Redesigning a helical minibinder against a chorismate mutase domain

The binder covers a surface formed by two helical stretches and a loop of a chorismate mutase domain-containing protein from Methanomicrobia. Leucines, isoleucines and methionines share this surface with charged and polar side chains.

Target sequence: MSAEESKLGEIRKGIDEIDDAIADLLSKRRQCATEAKEEKLRLKKPLRDRQREKEVVEKWCERASRSGSRSRGGDKHGLSEEMMKKMAELIIEYTVKNEMEE

Starting binder, 77 residues: MLQELFDGIQNAIRAPNDEAAIRSAQQTLRQARRVRRRLEESGINERAVDEVSLIIILIRYTIGQDKKDLERRRRAQ

Modelled complex:
């Protein structure tokens, strides 16, 4: 195995580790959502809070905008606000689905 | 292009049961991998490659979680 191929292999392992960390954070986020559900039930509050969901989506979009503005001339590796909005909406929908099923 | 992948994930989330959700998500995952491969081969849109890669992570995450839920439900039976 050449040194160039070994370096590529190391970069790929780093990417895999980052992807694993993202999955772990999503799992932790779901755990927090479960804890929030239990508290909502104790307080006799609705499980679905549309205003809070909207705020969460807006925060995801703000994070994308802030990240993009830090790059020189537009970050071609950054995520668009539209992409961040869609991702946040899907993650929220998945979380709500799981809350309603349990 | 990306819309089709978003629609696929949303359909899987809305599936009537865990088995259907997993099957639908696995189909969308295969589609997303094909889309990413084509984008990588073209070499002209690195942002799109990054976006599809994140979509793939989300799809794989939901599959993993749904499989855990399915296993838990089967043990409760």
């Amino acid at each position: 195995m050449s040194a160039e191929e070994s370096k590529l292999g190391e970069i790929r392992k780093g990417i895999d580790e980052i992807d694993d960390a993202i999955a772990d954070l999503l799992s932790k986020r779901r755990q927090c959502a479960t804890e929030a559900k239990e508290e909502k039930l104790r307080l006799k509050k609705p499980l679905r809070d549309r205003q809070r969901e909207k705020e969460v989506v807006e925060k995801w979009c703000e994070r994308a905008s802030r990240s993009g503005s830090r790059s020189r001339g537009g970050d071609k590796h950054g995520l668009s606000e539209e992409m961040m909005k869609k991702m946040a909406e899907l993650i929220i929908e998945y979380t709500v689905k799981n809350e309603m099923e349990e | 292009m990306l819309q089709e992948l978003f629609d696929g994930i949303q359909n899987a989330i809305r599936a009537p049961n865990d088995e259907a959700a997993i099957r639908s998500a696995q189909q969308t995952l295969r589609q997303a991998r094909r889309v990413r491969r084509r984008l990588e081969e073209s070499g002209i849109n690195e942002r799109a490659v990054d976006e599809v890669s994140l979509i793939i992570i989300l799809i794989r995450y939901t599959i993993g979680q749904d499989k855990k839920d399915l296993e838990r439900r089967r043990r409760a039976q």

The binder meets the target mainly through its first and third helices. Each round makes substitutions in the parent sequence, the best binder so far, and is compared with it. All structures and binding outcomes here are computed, and none has been checked by experiment.

1. Arg75→Ala shortens a residue in the binder's third helix that has no steady target contact. The prediction comes out about level, and the parent sequence stays. Alanine makes no steady contact either, so this position probably contributes little.

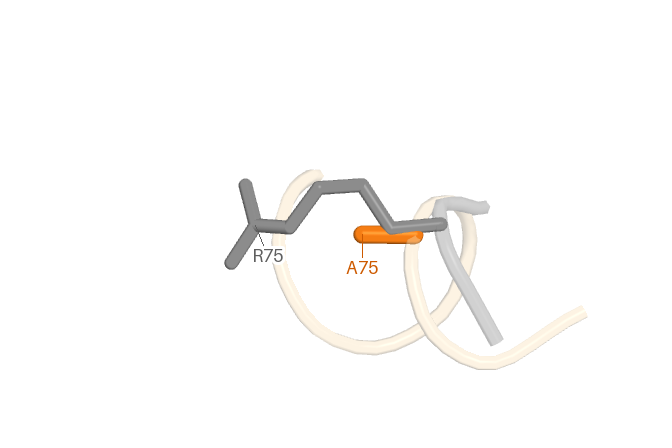
Arg75→Ala, with the old side chain gray and the new one orange; target residues, blue in close-ups, are too distant to appear here. Each close-up shows one of several predicted models, with close polar atoms joined by dashes; a bond that most other predictions lack is treated as absent in the text.

2. Ala12→Tyr enlarges a first-helix residue that grazes target Lys97, while Gln65→Lys removes a third-helix hydrogen bond to target Arg30 and packing on Tyr94. The pair comes out far behind in the prediction, with no reliable binding pose. Lysine may repel the target's arginine, but the bulky tyrosine could also be responsible.

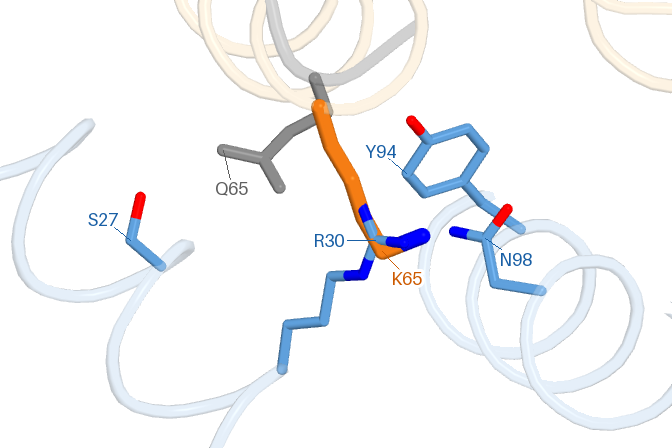
Gln65→Lys beside target Ser27, Arg30, Tyr94 and Asn98.

3. Ile13→Ala trims a first-helix residue that packs on target Glu93, Tyr94 and Lys97 and makes a backbone hydrogen bond with Lys97. Glu46→Met changes a third-helix residue that only brushes the target loop. In the prediction this variant falls far behind and cannot be placed with confidence. Lost isoleucine packing is the likelier cause, though this round cannot separate the two.

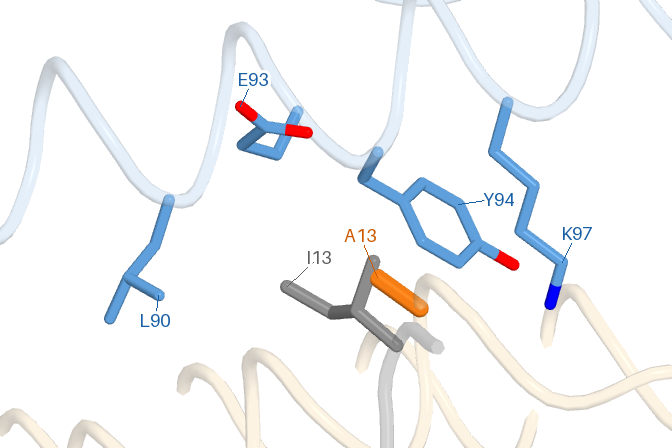
Ile13→Ala among target Leu90, Glu93, Tyr94 and Lys97.

4. Arg14→Phe replaces the salt-bridge partner of target Glu93. Arg47→Ala and Asp50→Phe alter residues that hydrogen-bond to the target loop, the first at the Asp75 and Gly78 backbone, the second at His77. The prediction puts the combination far behind, without a dependable pose. Stripping several polar links at once may be too costly.

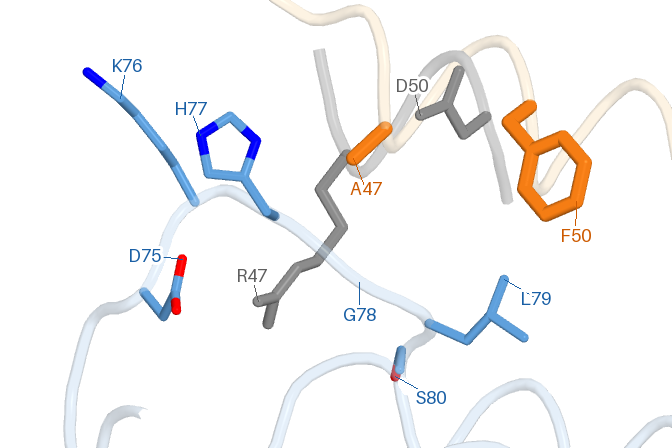
Arg47→Ala and Asp50→Phe along the target loop from Asp75 to Ser80.

5. Asp18→Asn neutralizes a second-helix charge near the like-charged target Glu101, and Gln65→Trp replaces the glutamine touching target Arg30 and Tyr94. Together they come out far behind in the prediction, and the pose becomes uncertain. Easing repulsion should be harmless, so suspicion falls on crowding by the tryptophan.

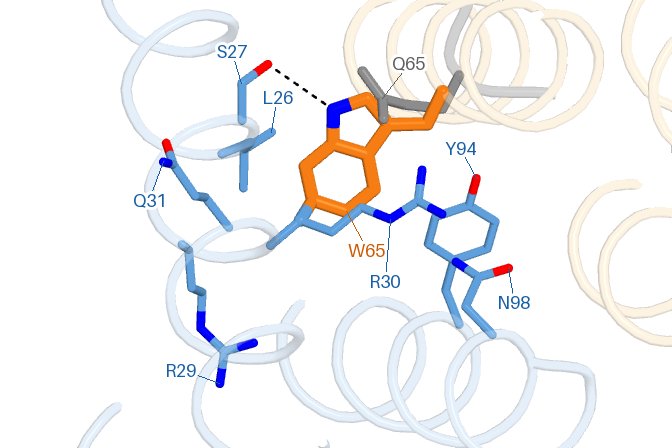
Gln65→Trp near target Ser27, Arg30, Tyr94 and Asn98.

6. Phe6→Asn changes a first-helix ring resting on target Met83, Lys86 and Leu90. In the third helix, Tyr61→Ile replaces a ring that packs on target Leu26, Ser27 and Tyr94 and hydrogen-bonds to the Leu26 backbone, while Gln65→Asn shortens the partner of target Arg30. The variant lands far behind in the prediction, with no trustworthy placement. Losing both rings plausibly removes too much packing.

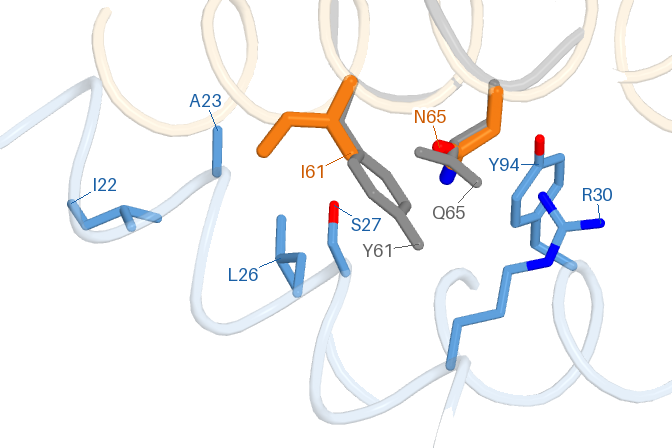
Tyr61→Ile and Gln65→Asn facing target Leu26, Ser27, Arg30 and Tyr94.

7. Ile57→Glu alters a third-helix residue packed against target Asp19 and Ile22, and Asp66→Glu lengthens one that hydrogen-bonds to and packs on target Tyr94. The predicted result is far behind, and no convincing complex forms. A carboxylate beside the target's aspartate and isoleucine looks unfavorable, although either substitution could contribute.

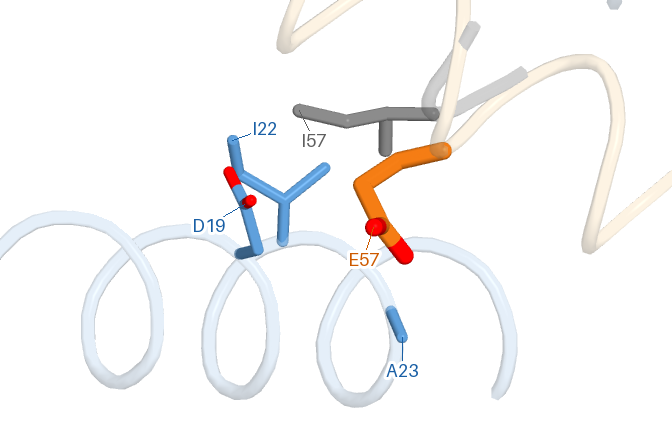
Ile57→Glu next to target Asp19, Ile22 and Ala23.

8. Tyr61→Phe removes the hydroxyl from the residue that hydrogen-bonds to the backbone of target Leu26. The prediction shows little change, so the parent sequence is kept. Phenylalanine still packs on target Leu26, Ser27 and Tyr94, suggesting that the ring matters more than the hydrogen bond.

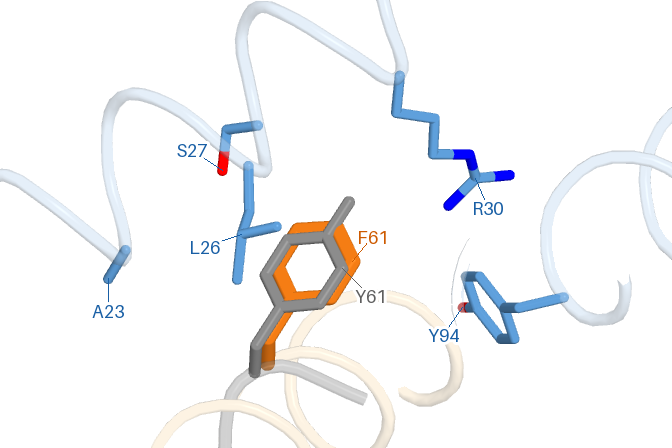
Tyr61→Phe against target Leu26, Ser27 and Tyr94.

9. Gln10→Ile removes a first-helix hydrogen bond to target Glu93, Tyr61→Leu replaces the ring on target Leu26, Ser27 and Tyr94, and Arg72→Gln changes a residue skimming target Glu102. These come out far behind in the prediction, lacking a credible pose. As in round 6, binder position 61 may need an aromatic ring, but other substitutions cloud both tests.

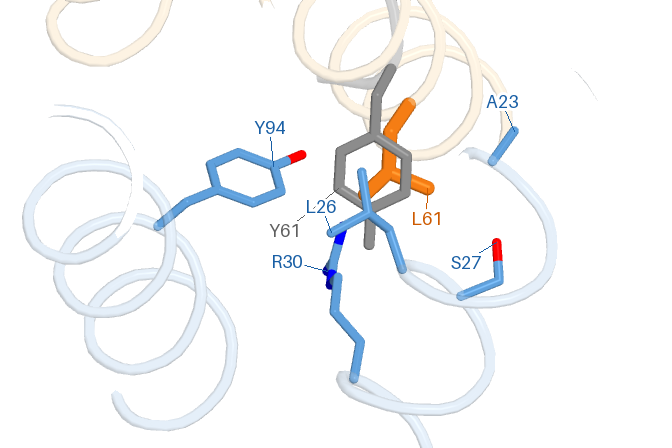
Tyr61→Leu near target Leu26, Ser27, Arg30 and Tyr94.

10. Glu51→His changes a third-helix residue that hydrogen-bonds to target Ser80 and packs on Met83. Gln65→Asp and Asp69→Gln alter residues that hold target Arg30 by a hydrogen bond and a salt bridge, respectively. The variant comes out behind in the prediction. Binder His51 packs on target Leu79 and Met83 and bonds to the Ser80 backbone, Asp65 takes over the salt bridge and bonds to target Tyr94, and Gln69 bonds to target Asn98. These reasonable-looking contacts do not explain the setback.

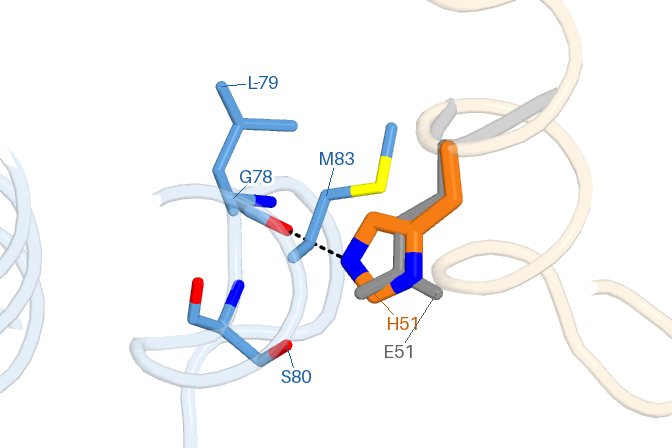
Glu51→His beside target Leu79, Ser80 and Met83.

11. Ala12→Glu adds a charge where the binder lightly touches target Lys97. Predicted binding is essentially unchanged, and the parent sequence stands. The glutamate merely grazes target Tyr94, and the salt bridge from binder Arg14 to target Glu93 disappears, hinting that this bridge is not essential.

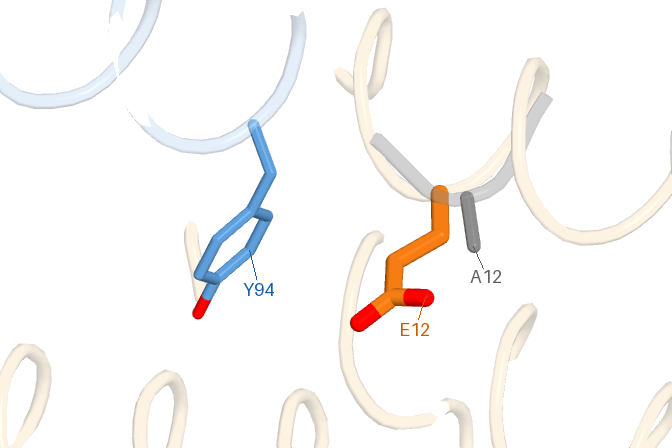
Ala12→Glu with target Tyr94.

12. Ile13→Ala returns alone, cutting back the side chain on target Glu93, Tyr94 and Lys97. It comes out far behind in the prediction, again without a reliable pose. This substitution is therefore enough to account for round 3, probably because a methyl group cannot fill the isoleucine's space.

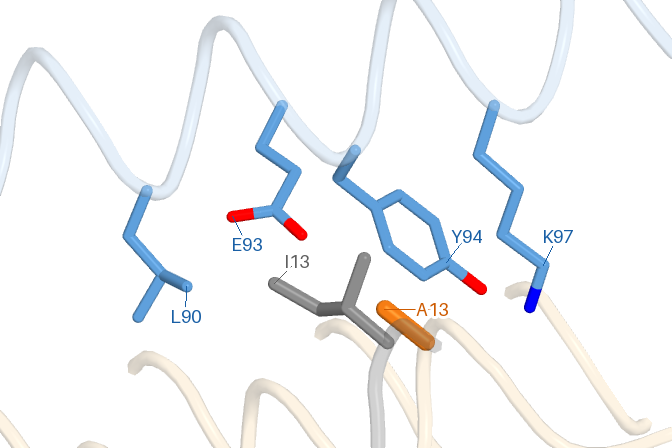
Ile13→Ala opposite target Leu90, Glu93, Tyr94 and Lys97.

13. Leu54→Lys replaces a third-helix residue packed on target Leu79. The prediction leaves it far behind, with its placement unresolved. The likely cost is burying a charge among the target's leucine and nearby methionines.

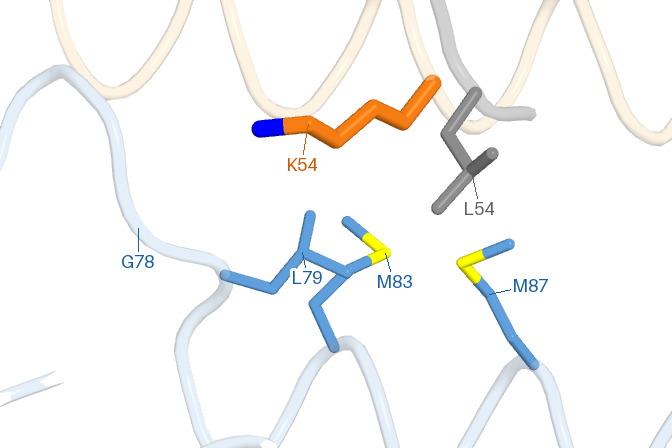
Leu54→Lys near target Leu79, Met83 and Met87.

14. Ile55→Leu reshapes a third-helix residue on target Met83, and Ile57→Val shortens the one on target Asp19 and Ile22. The pair comes out ahead in the prediction and becomes the parent sequence. Both keep the same partners, so the contacts offer no explanation, though a subtly better fit is possible.

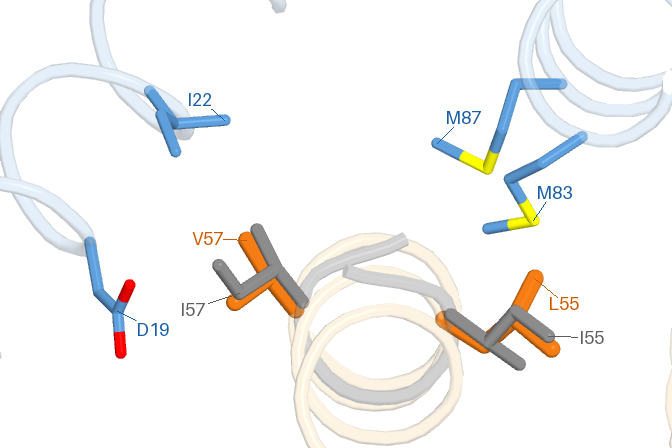
Ile55→Leu and Ile57→Val with target Asp19, Ile22, Met83 and Met87.

15. Thr62→Met lengthens a third-helix residue that packs on target Tyr94. The prediction puts it ahead, and it is carried forward. Methionine keeps that packing and adds a backbone hydrogen bond with Tyr94, while target Leu90 gains contact with binder Ile13 and loses it with binder Phe6. A flexible, nonpolar side chain may fit the target's ring better, and methionine also suits helices better than threonine does.

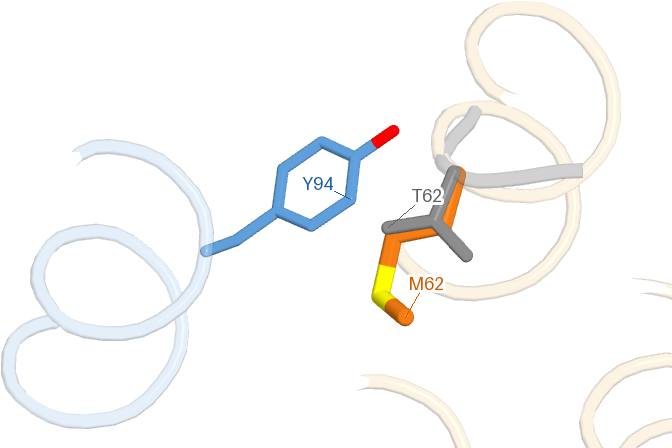
Thr62→Met against target Tyr94.

16. Gln65→Pro replaces the glutamine that hydrogen-bonds to target Arg30 and packs on Tyr94. It finishes far behind in the prediction and is dropped. Proline scarcely reaches Arg30, and binder Met62 and Asp66 lose their hydrogen bonds with Tyr94. Lacking a backbone amide hydrogen, proline may distort the helix as well as remove a polar contact.

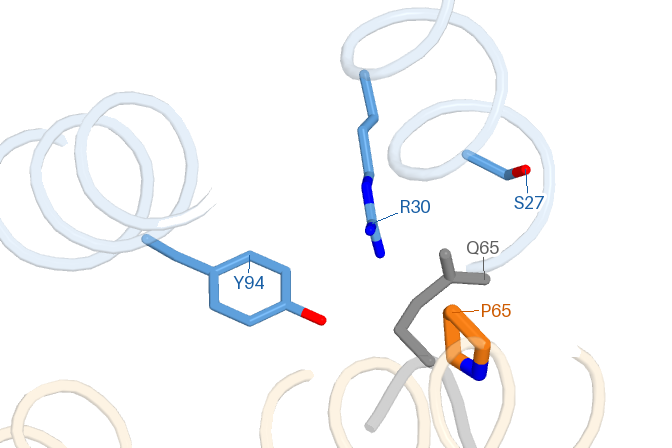
Gln65→Pro near target Ser27, Arg30 and Tyr94.

17. Glu46→Pro changes a residue that now has no steady target contact. Arg47→Gln replaces one that packs on target Asp75 and hydrogen-bonds to the Asp75 and Gly78 backbone. The two come out roughly even with the parent sequence in the prediction and are not kept. Proline stays clear of the target and glutamine retains the Gly78 bond, so a neutral donor may suffice here.

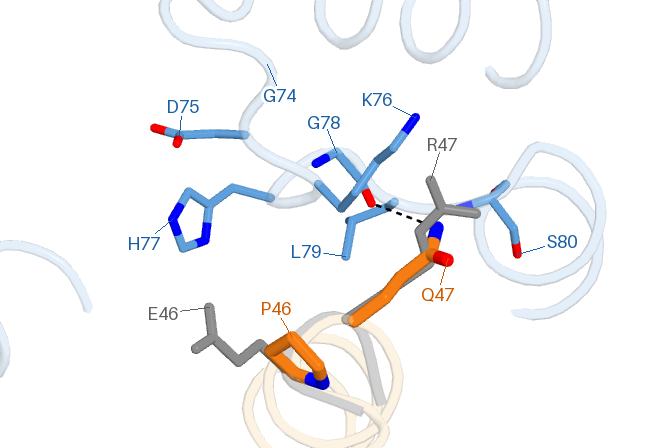
Glu46→Pro and Arg47→Gln beside the target loop from Gly74 to Ser80.

18. Gln10→Arg replaces the hydrogen-bond partner of target Glu93, and Asp50→Asn changes a residue now just brushing target Leu79. Tyr61→Trp enlarges the ring that packs on target Leu26, Ser27 and Tyr94 and bonds to the Leu26 backbone. This set comes out ahead in the prediction and is adopted. Binder Arg10 packs on target Leu90, and Asn50 grazes target His77. Binder Trp61 extends the ring's packing to target Ala23 and Arg30 and hydrogen-bonds to target Ser27, as binder Gln65 now does too. The broader ring is a plausible cause, but no variant isolates it.

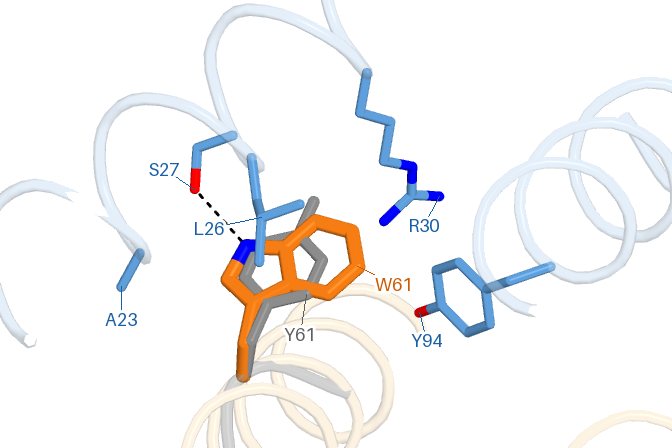
Tyr61→Trp among target Ala23, Leu26, Ser27, Arg30 and Tyr94.

The best design overall carries Gln10→Arg, Asp50→Asn, Ile55→Leu, Ile57→Val, Tyr61→Trp and Thr62→Met. It comes out far ahead of the starting binder in the prediction, with a confidently modeled interface.

Final binder: MLQELFDGIRNAIRAPNDEAAIRSAQQTLRQARRVRRRLEESGINERAVNEVSLLIVLIRWMIGQDKKDLERRRRAQ

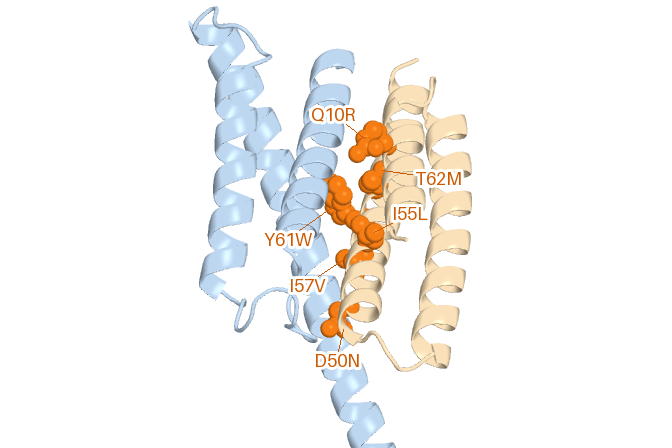
The final complex, with the target pale blue, the binder pale orange and the substituted side chains as orange spheres.

For this target, the predictions favor a nonpolar center. Binder Phe6, Ile9, Leu54, Leu55 and Leu58 cover target Met83, Met87 and Leu90, while Val57 rests on target Asp19 and Ile22. Around target Tyr94, the binder fares best with a substantial hydrophobic side chain at position 13, methionine at 62 and an aromatic ring at 61, where tryptophan also reaches target Ala23 and Arg30.

Polar partners line the edges of the modeled interface. Binder Gln65 and Asp69 engage target Arg30, Asp66 bonds to target Tyr94, Glu51 and a donor at 47 hold the target loop, and Arg72 and Arg73 pair with the target's terminal glutamates. The clearest things to avoid are alanine at binder position 13, lysine at 54 and proline at 65. Combined substitutions also argue, less firmly, against a negative charge at 57, a non-aromatic side chain at 61 and any replacement for Gln65.